Researcher: The target is a putative Se/S carrier protein-like domain-containing protein from Proteinivoraceae.

Target sequence: MKYKLLAFESNHDSLMAEDLLLSNGITIDPIPVPRHLRKDCNLGLKIKEEDITTVESILTGKIQYHIYDYQM

Starting antibody Fv, numbered sequentially along each chain: VH: EVQLQQSGAELVKPGASVKLSCTASGFDYQFTYIHWVKQRPEQGLEWIGRILIFFGYTKYDPKFQGKATITADTSSNSAYLQLSSLTSEDTAVYYCSRRDSMSERDYWGQGTLVTVSA VL: DIQMTQSPSSLSASLGGKVTITCKASQDKPVPLAWYQHKPGKGPRLLIHYNKDLQPGIPSRFSGSGSGRDYSFSISNLEPEDIATYYCLQLGGYSTFGGGTKLEIK

Structure prediction before any mutation:
């Protein structure tokens, strides 16, 4: 199973995105954002790679996000 | 090894409050939810709410708003469930649970029986 | 509020047989769903996560499927250890359990 990391502009945005994704049927897990990626936000979301297109359709225009590879 | 250890059984009077604890061991990061679940005798399971331990962010099922308060102590890796204004409807076993994102496994405490009796 | 209507509330089936349990969400949007086994005196046991993803160590005779608001869970080749109550759990917004299905094996 391959995953992606979603990172946001703030921890508040991370929580808003979590609520929005869950309410649209996307399973997520909270994970720490690696320090080198975001220094102002340390709460990220682990998302299945297969869900990324759907996640983009839900979040674009509502919450600014960044997508990175998730390394185990 | 991963464990969730819950506090012991409670016998309490109507109108009182009780605070149950759930302590996690064997986890190495704090960005996870602890969930609380109620199981009444001969009843199904009911989700009460959750807390993201490190941040203290909570969410509740609306029917437990005002009844349940979920808190956490990150230094002890513990979550707490406080139940207020107890009635006989609150007599139940209360479970805490956590998902480990890496192993994708589910962990449950042993349950805490709360008995509300005059 | 998201409600999960689980049916049937009880089942009786023969060893080696197959049973199917359903959950229906009250909202029109897809929900992420899990399936749990619960035996007296023990905490619930996660069988299926993400609607169809079998948990590590769970036999392949357990399966889940579904789309939209309609979800199903099946057990084939029933064994005596399968006597339990089974629950769906929706993971959207709030988490909500279905009413449960008590499985008896005759």
């Amino acid at each position: 199973m391959k995953y992606k990391l979603l990172a946001f502009e703030s921890n508040h945005d991370s929580l808003m995105a979590e609520d929005l994704l869950l309410s649209n049927g996307i399973t997520i897990d909270p994970i720490p954002v690696p320090r080198h990626l975001r220094k102002d936000c340390n709460l990220g979301l682990k998302i299945k790679e297969e869900d990324i297109t759907t996640v983009e359709s839900i979040l674009t225009g509502k919450i600014q996000y960044h997508i990175y590879d998730y390394q185990m | 090894e991963v464990q969730l250890q819950q506090s012991g059984a409670e016998l309490v009077k109507p109108g009182a409050s009780v605070k149950l604890s759930c302590t996690a061991s064997g986890f190495d990061y704090q960005f996870t939810y602890i969930h609380w679940v109620k199981q009444r005798p001969e009843q199904g399971l009911e989700w009460i709410g959750r807390i993201l331990i490190f941040f203290g962010y909570t969410k509740y099922d609306p029917k437990f708003q005002g009844k349940a308060t979920i808190t956490a102590d990150t230094s002890s890796n513990s979550a707490y469930l406080q139940l207020s204004s107890l009635t006989s409807e609150d007599t139940a076993v209360y479970y805490c649970s956590r998902r480990d994102s890496m192993s994708e496994r589910d962990y449950w405490g042993q349950g805490t029986l709360v008995t509300v009796s005059a | 509020d998201i409600q999960m209507t689980q049916s049937p509330s009880s089942l009786s089936a023969s060893l080696g047989g197959k049973v199917t349990i359903t959950c229906k969400a009250s909202q029109d949007k897809p929900v992420p769903l899990a399936w749990y086994q619960h035996k007296p005196g023990k905490g619930p046991r996660l069988l299926i996560h993400y609607n169809k993803d079998l948990q590590p160590g769970i036999p392949s005779r357990f399966s889940g499927s579904g789309s939209g608001r309609d979800y199903s869970f099946s057990i084939s080749n029933l064994e005596p250890e399968d006597i339990a109550t089974y629950y769906c759990l929706q993971l959207g917004g709030y988490s909500t359990f279905g009413g449960g299905t008590k499985l008896e094996i005759k």

Modeller: All structures and binding effects here are a prediction model's estimates, not measurements.

Researcher: What happens with light P30D and G92L together? In CDR-L1, P30 grazes target N24 and G25, and in CDR-L3, G92 grazes target L22 and S23.

Modeller: Predicted binding is weaker. Light L92 rests against target G25, but light D30 finds no steady partner, and heavy R99 loses its salt bridge to target D29. Either swap could be responsible, and neither is kept.

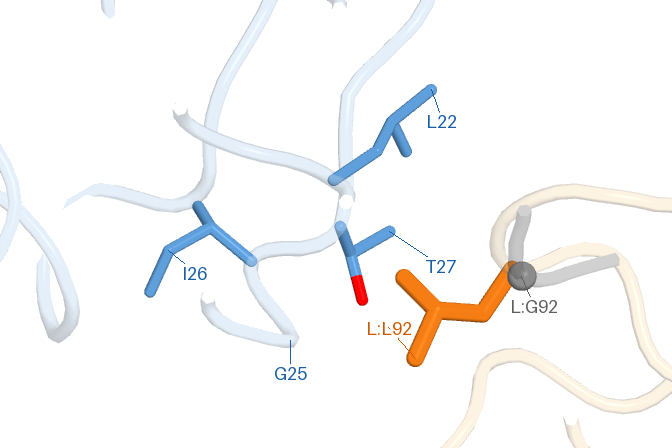
Light G92L near target L22, G25 and T27, with old side chains gray, new ones orange and target residues blue. Dashes in these pictures mark polar contacts in a single prediction; the text goes by what most predictions agree on, which may be fewer bonds.

Researcher: And heavy Y33H with light P32N? Y33, in CDR-H1, hydrogen-bonds to target E18 and lies against P30. Light P32 touches the target loop at G25 and T27.

Modeller: Predicted binding is about the same. The pose shifts, both new residues only brush the target, and heavy F54 and F55 meet target P32, perhaps compensating. The starting design remains the current lead.

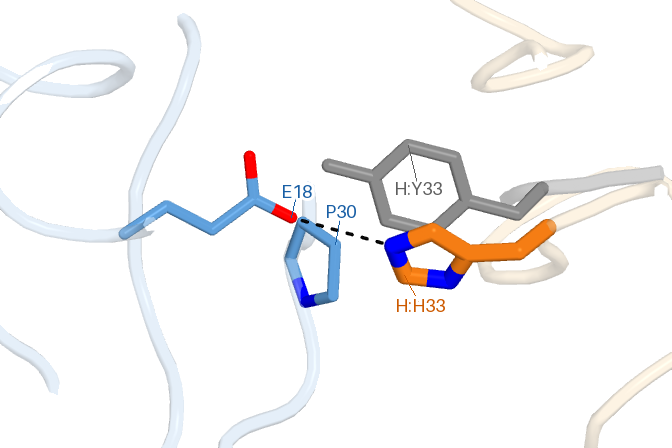
Heavy Y33H beside target E18 and P30.

Researcher: What about heavy L52F and Y57R in CDR-H2? L52 touches target P30 and L43, and Y57 touches L15.

Modeller: The pair is predicted to impair binding. Both positions keep those partners, and R57 adds a salt bridge to target D19. However, the pose moves and heavy K59 loses its own bridge to D19, so the new one may merely replace it. The swaps' effects can't be separated.

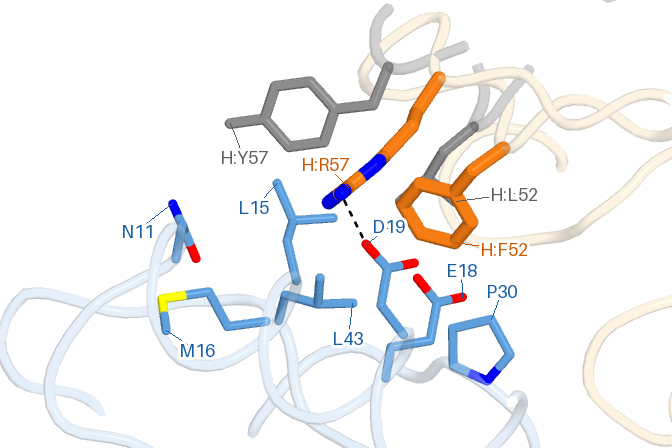
Heavy Y57R and L52F near target L15, D19, P30 and L43.

Researcher: Suppose light P32, against target G25 and T27, is swapped alone, as P32L?

Modeller: The prediction hardly moves. Leucine keeps G25 but loses T27, so a larger hydrophobic group seems to offer this loop nothing extra.

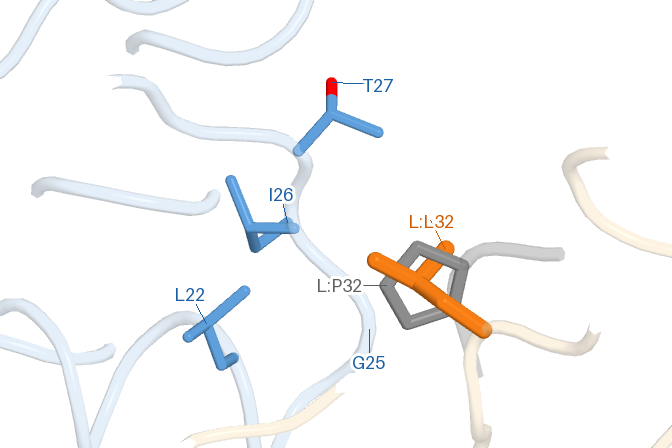
Light P32L beside target G25 and T27.

Researcher: Heavy R50, in CDR-H2, forms a salt bridge with target E18. What does R50T do?

Modeller: Predicted affinity stays level. Threonine makes no lasting contact, and the pose shifts, with heavy S101 bonding to target I28 and D29. The bridge appears dispensable here.

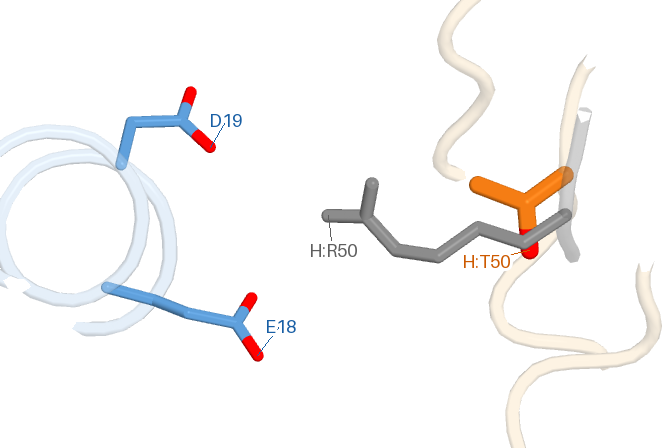
Heavy R50T near target E18 and D19.

Researcher: And light V31S? That CDR-L1 valine just brushes target G25.

Modeller: No real change in binding is expected. Serine only skims target S23 and G25, as suits a position at the rim.

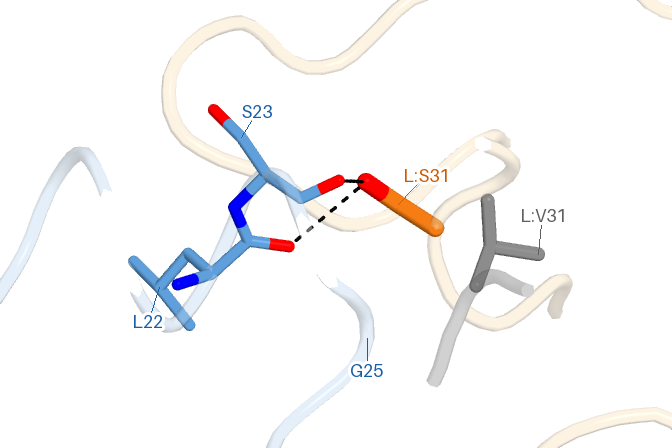
Light V31S near target S23 and G25.

Researcher: In CDR-H3, heavy S101 lies against target D29, and its backbone bonds to K46. How does S101T fare?

Modeller: It ties with the current lead in the prediction. In a shifted pose, threonine bonds to the backbone of target I28, and its own backbone bonds to D29. That looks like an even trade.

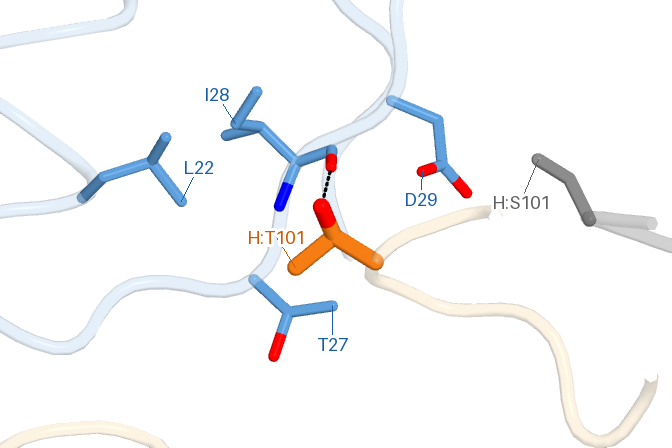
Heavy S101T beside target I28 and D29.

Researcher: What about light P32H, replacing the proline at target G25 and T27?

Modeller: Predicted binding is essentially unchanged. Histidine makes only glancing contact with target T27 and D51, while heavy M102 reaches Y3 and T27, possibly making up the difference.

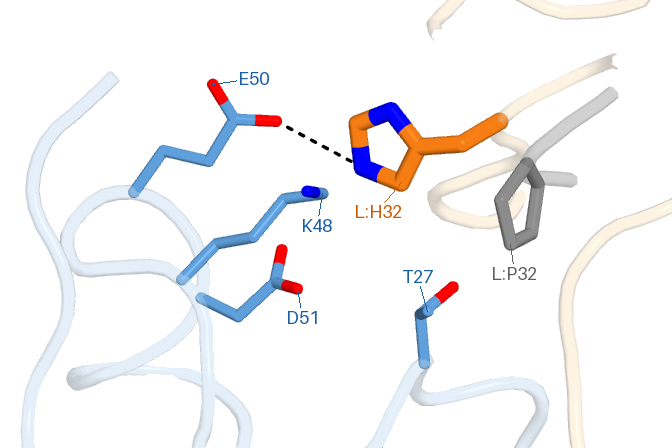
Light P32H near target T27 and D51.

Researcher: Light Y50, in CDR-L2, rests on target T27 and K48. What comes of Y50L?

Modeller: This variant is predicted to bind about as well. The pose shifts and leucine retains only T27, so the ring's contact with K48 seems optional in this setting.

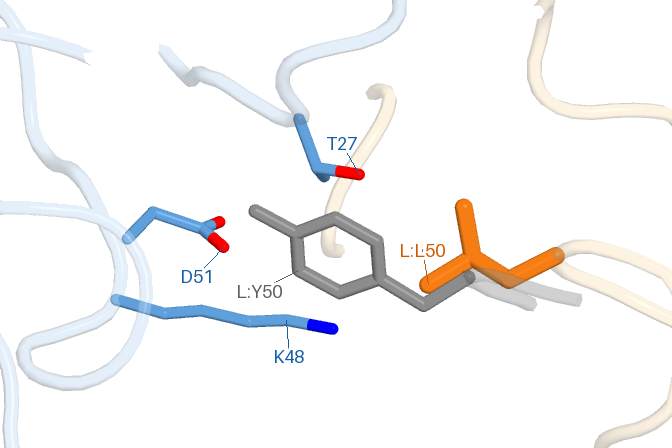
Light Y50L near target T27 and K48.

Researcher: And heavy S101L, replacing the serine that meets target D29 and K46?

Modeller: It has little predicted effect. Leucine settles against target I28 with a backbone bond to D29, and heavy M102 gains contacts. Light P32 loses target T27, however, and the changes may cancel. Nothing has been carried forward so far.

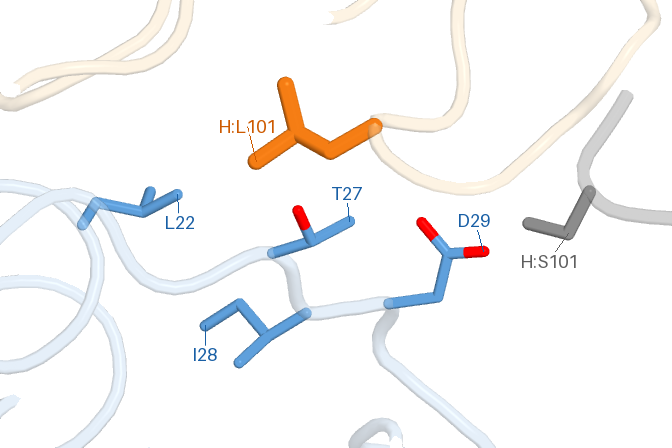
Heavy S101L beside target I28 and D29.

Researcher: What does light P32N do by itself, where proline touches target G25 and T27?

Modeller: It is predicted to boost binding and joins the current lead. Asparagine keeps G25 and hydrogen-bonds to T27, which neither leucine nor histidine does, so a compact amide probably suits this loop. Heavy R99 loses its bridge to target D29, while heavy S101's backbone bonds there. The earlier tie suggests that heavy Y33H offsets this benefit.

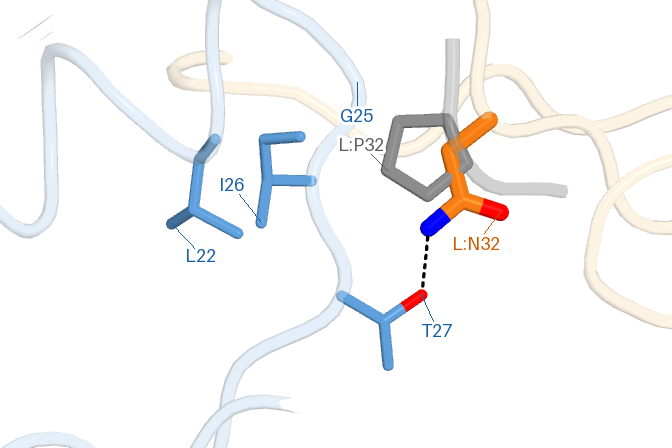
Light P32N beside target G25 and T27.

Researcher: With light N32 in place, heavy S101 has just that backbone bond to target D29. What does S101L do now?

Modeller: It comes out ahead in the prediction and is kept. The bond stays, and leucine now reaches L22 on the target helix, a plausible hydrophobic gain. Light Y50 also regains target T27 and K48, though light N32 leaves G25. The same swap is neutral in the starting design, so its value apparently depends on how light N32 seats the loops.

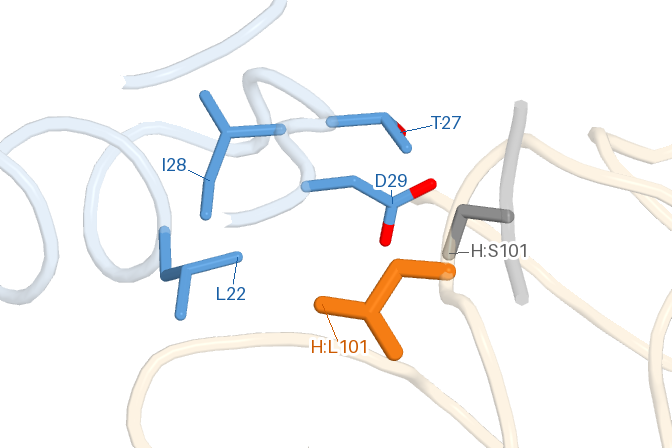
Heavy S101L near target L22 and D29.

Researcher: Next door, heavy M102 nestles among target Y3, T27, I28, K46, I47 and K48, its backbone bonded to D29. What about M102E?

Modeller: That swap is expected to reduce affinity. Glutamate forms a salt bridge with K46 but gives up the rest, and heavy L101 leaves target L22. Charge pairing probably can't replace a flexible, nonpolar side chain fitted against these strands.

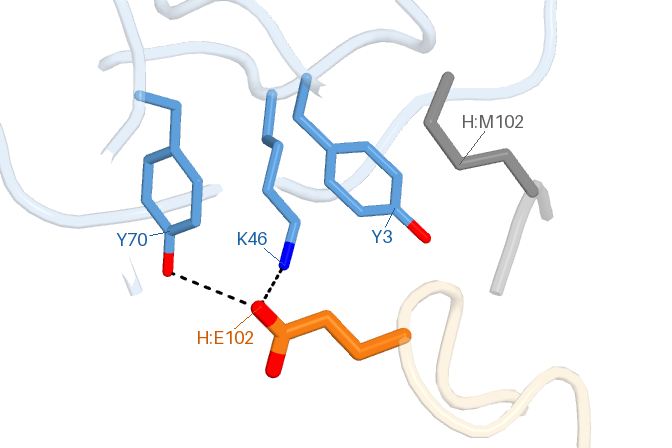
Heavy M102E near target Y3 and K46.

Researcher: Light G93, in CDR-L3, lightly touches target L22 and S23. And G93P?

Modeller: Predicted binding holds steady, and the swap isn't kept. Proline sits against target D19, L22 and S23, but heavy Y57 loses D19 and heavy L101 loses L22. It seems to take over contacts more than add them.

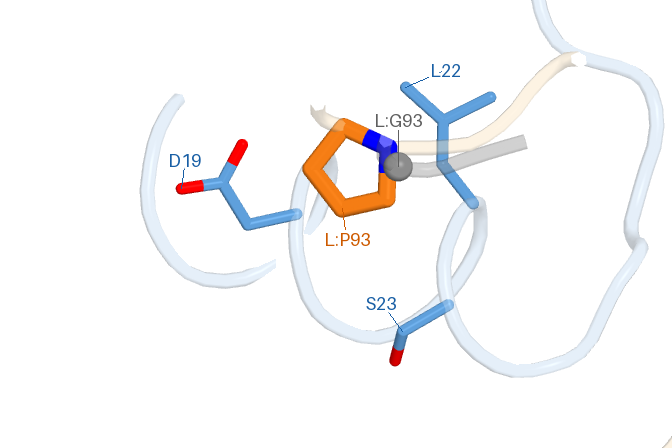
Light G93P beside target D19, L22 and S23.

Researcher: How about heavy R50Y, replacing the arginine paired with target E18?

Modeller: The variant comes out behind in the prediction. Tyrosine hydrogen-bonds to E18, but heavy L101 loses both target L22 and its bond to D29. Since threonine is tolerated in the starting design, the ring's bulk may matter more than the missing charge, though the backgrounds differ.

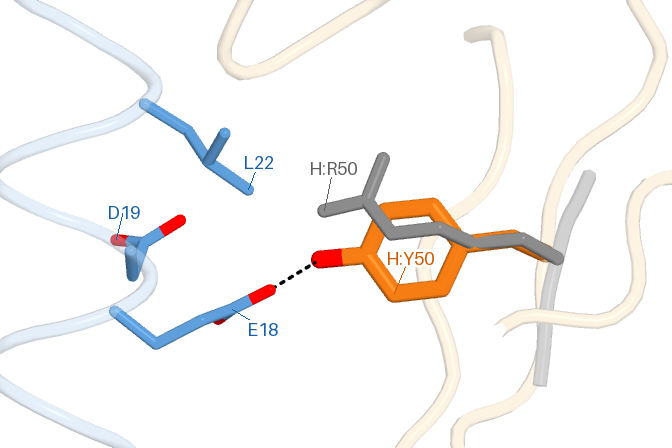
Heavy R50Y near target E18 and L22.

Researcher: Take heavy Y57H with heavy R99K. Y57 now touches target L15 and D19 and hydrogen-bonds to D19, while R99, in CDR-H3, has no stable partner on the target.

Modeller: Predicted binding is stronger, and both swaps enter the current lead. H57 keeps L15 and bonds to E18 as well as D19, while K99 makes no steady contact. Light G93 gains a backbone-to-backbone bond with target L22, and light Y50 bonds to K48, though heavy K59 loses its bridge to D19. Histidine's compact polar ring plausibly suits the acidic helix, but neither swap is tested alone.

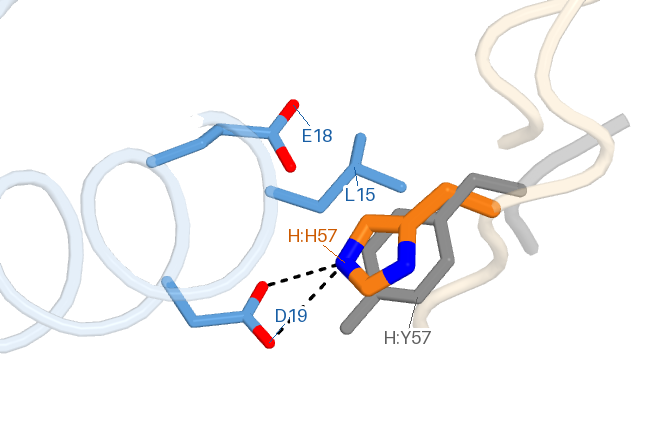
Heavy Y57H beside target L15, E18 and D19.

Researcher: And heavy F31Y with light G93P? F31, in CDR-H1, lies against target P30, I31, P32, N42 and L43, and G93 has that backbone bond to L22.

Modeller: Together they are predicted to diminish binding. Y31 keeps the hydrophobic contacts and hydrogen-bonds to N42, while P93 meets D19, L22 and S23 without the backbone bond. Heavy R50 and K59 form salt bridges to target E18 and D19, but heavy H57 loses its bonds to both. The lost hydrogen bonds may explain it, although G93P's earlier tie on a different lead leaves the blame unsettled.

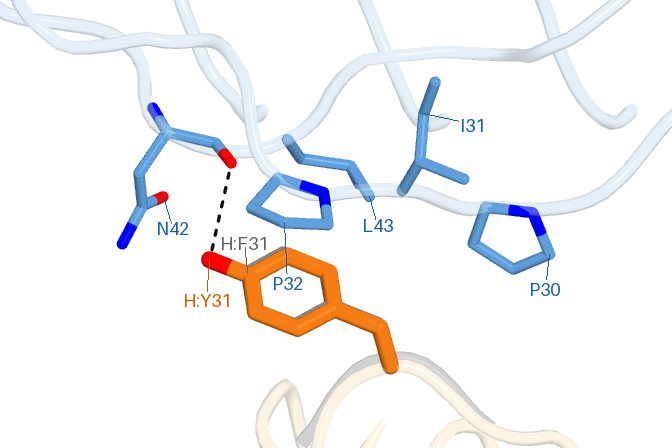
Heavy F31Y beside target P30, P32, N42 and L43.

Researcher: Which design is best overall?

Modeller: The one carrying light P32N and heavy S101L, Y57H and R99K. Its predicted binding is far stronger than the starting design's, and its interface is modelled with confidence.

Final sequence: VH: EVQLQQSGAELVKPGASVKLSCTASGFDYQFTYIHWVKQRPEQGLEWIGRILIFFGHTKYDPKFQGKATITADTSSNSAYLQLSSLTSEDTAVYYCSRKDLMSERDYWGQGTLVTVSA VL: DIQMTQSPSSLSASLGGKVTITCKASQDKPVNLAWYQHKPGKGPRLLIHYNKDLQPGIPSRFSGSGSGRDYSFSISNLEPEDIATYYCLQLGGYSTFGGGTKLEIK

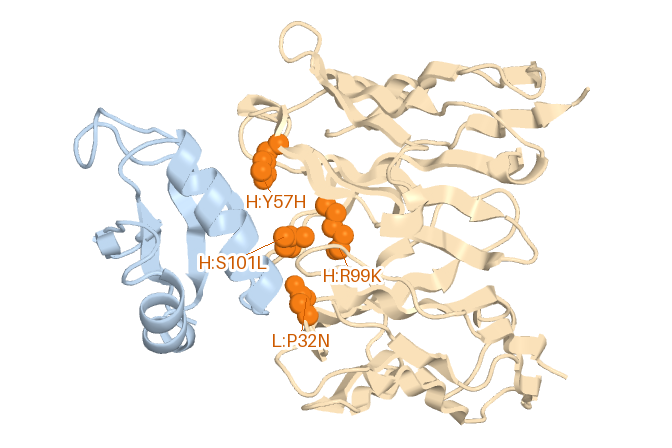
The final complex, with the target pale blue, the binder pale orange and side chains that differ from the start as orange spheres.

Researcher: So what does this target want from a binder?

Modeller: The predictions favor hydrophobic contacts bordered by well-placed hydrogen bonds. Heavy F31, L52 and F55 offer nonpolar side chains to the patch around target P30 and L43, though their individual roles aren't isolated. Heavy Y33 spans target P30 and E18, and heavy H57 supplies a polar ring for the helix at L15, E18 and D19.

In CDR-H3, they favor leucine at heavy 101 reaching target L22 and methionine at 102 against the strands, with the backbone of 101 to 103 bonding to target D29. On the light chain, they favor a small amide at 32 for target T27, which apparently lets heavy L101 pay off. Light Y50 bonds to target K48, and light G93 to the backbone of L22.

They argue against glutamate at heavy 102, tyrosine at heavy 50, and the pairs light P30D with G92L, heavy L52F with Y57R, and heavy F31Y with light G93P. Above all, they warn against trading a fitted contact for a salt bridge, since several variants gain one and still have weaker predicted binding.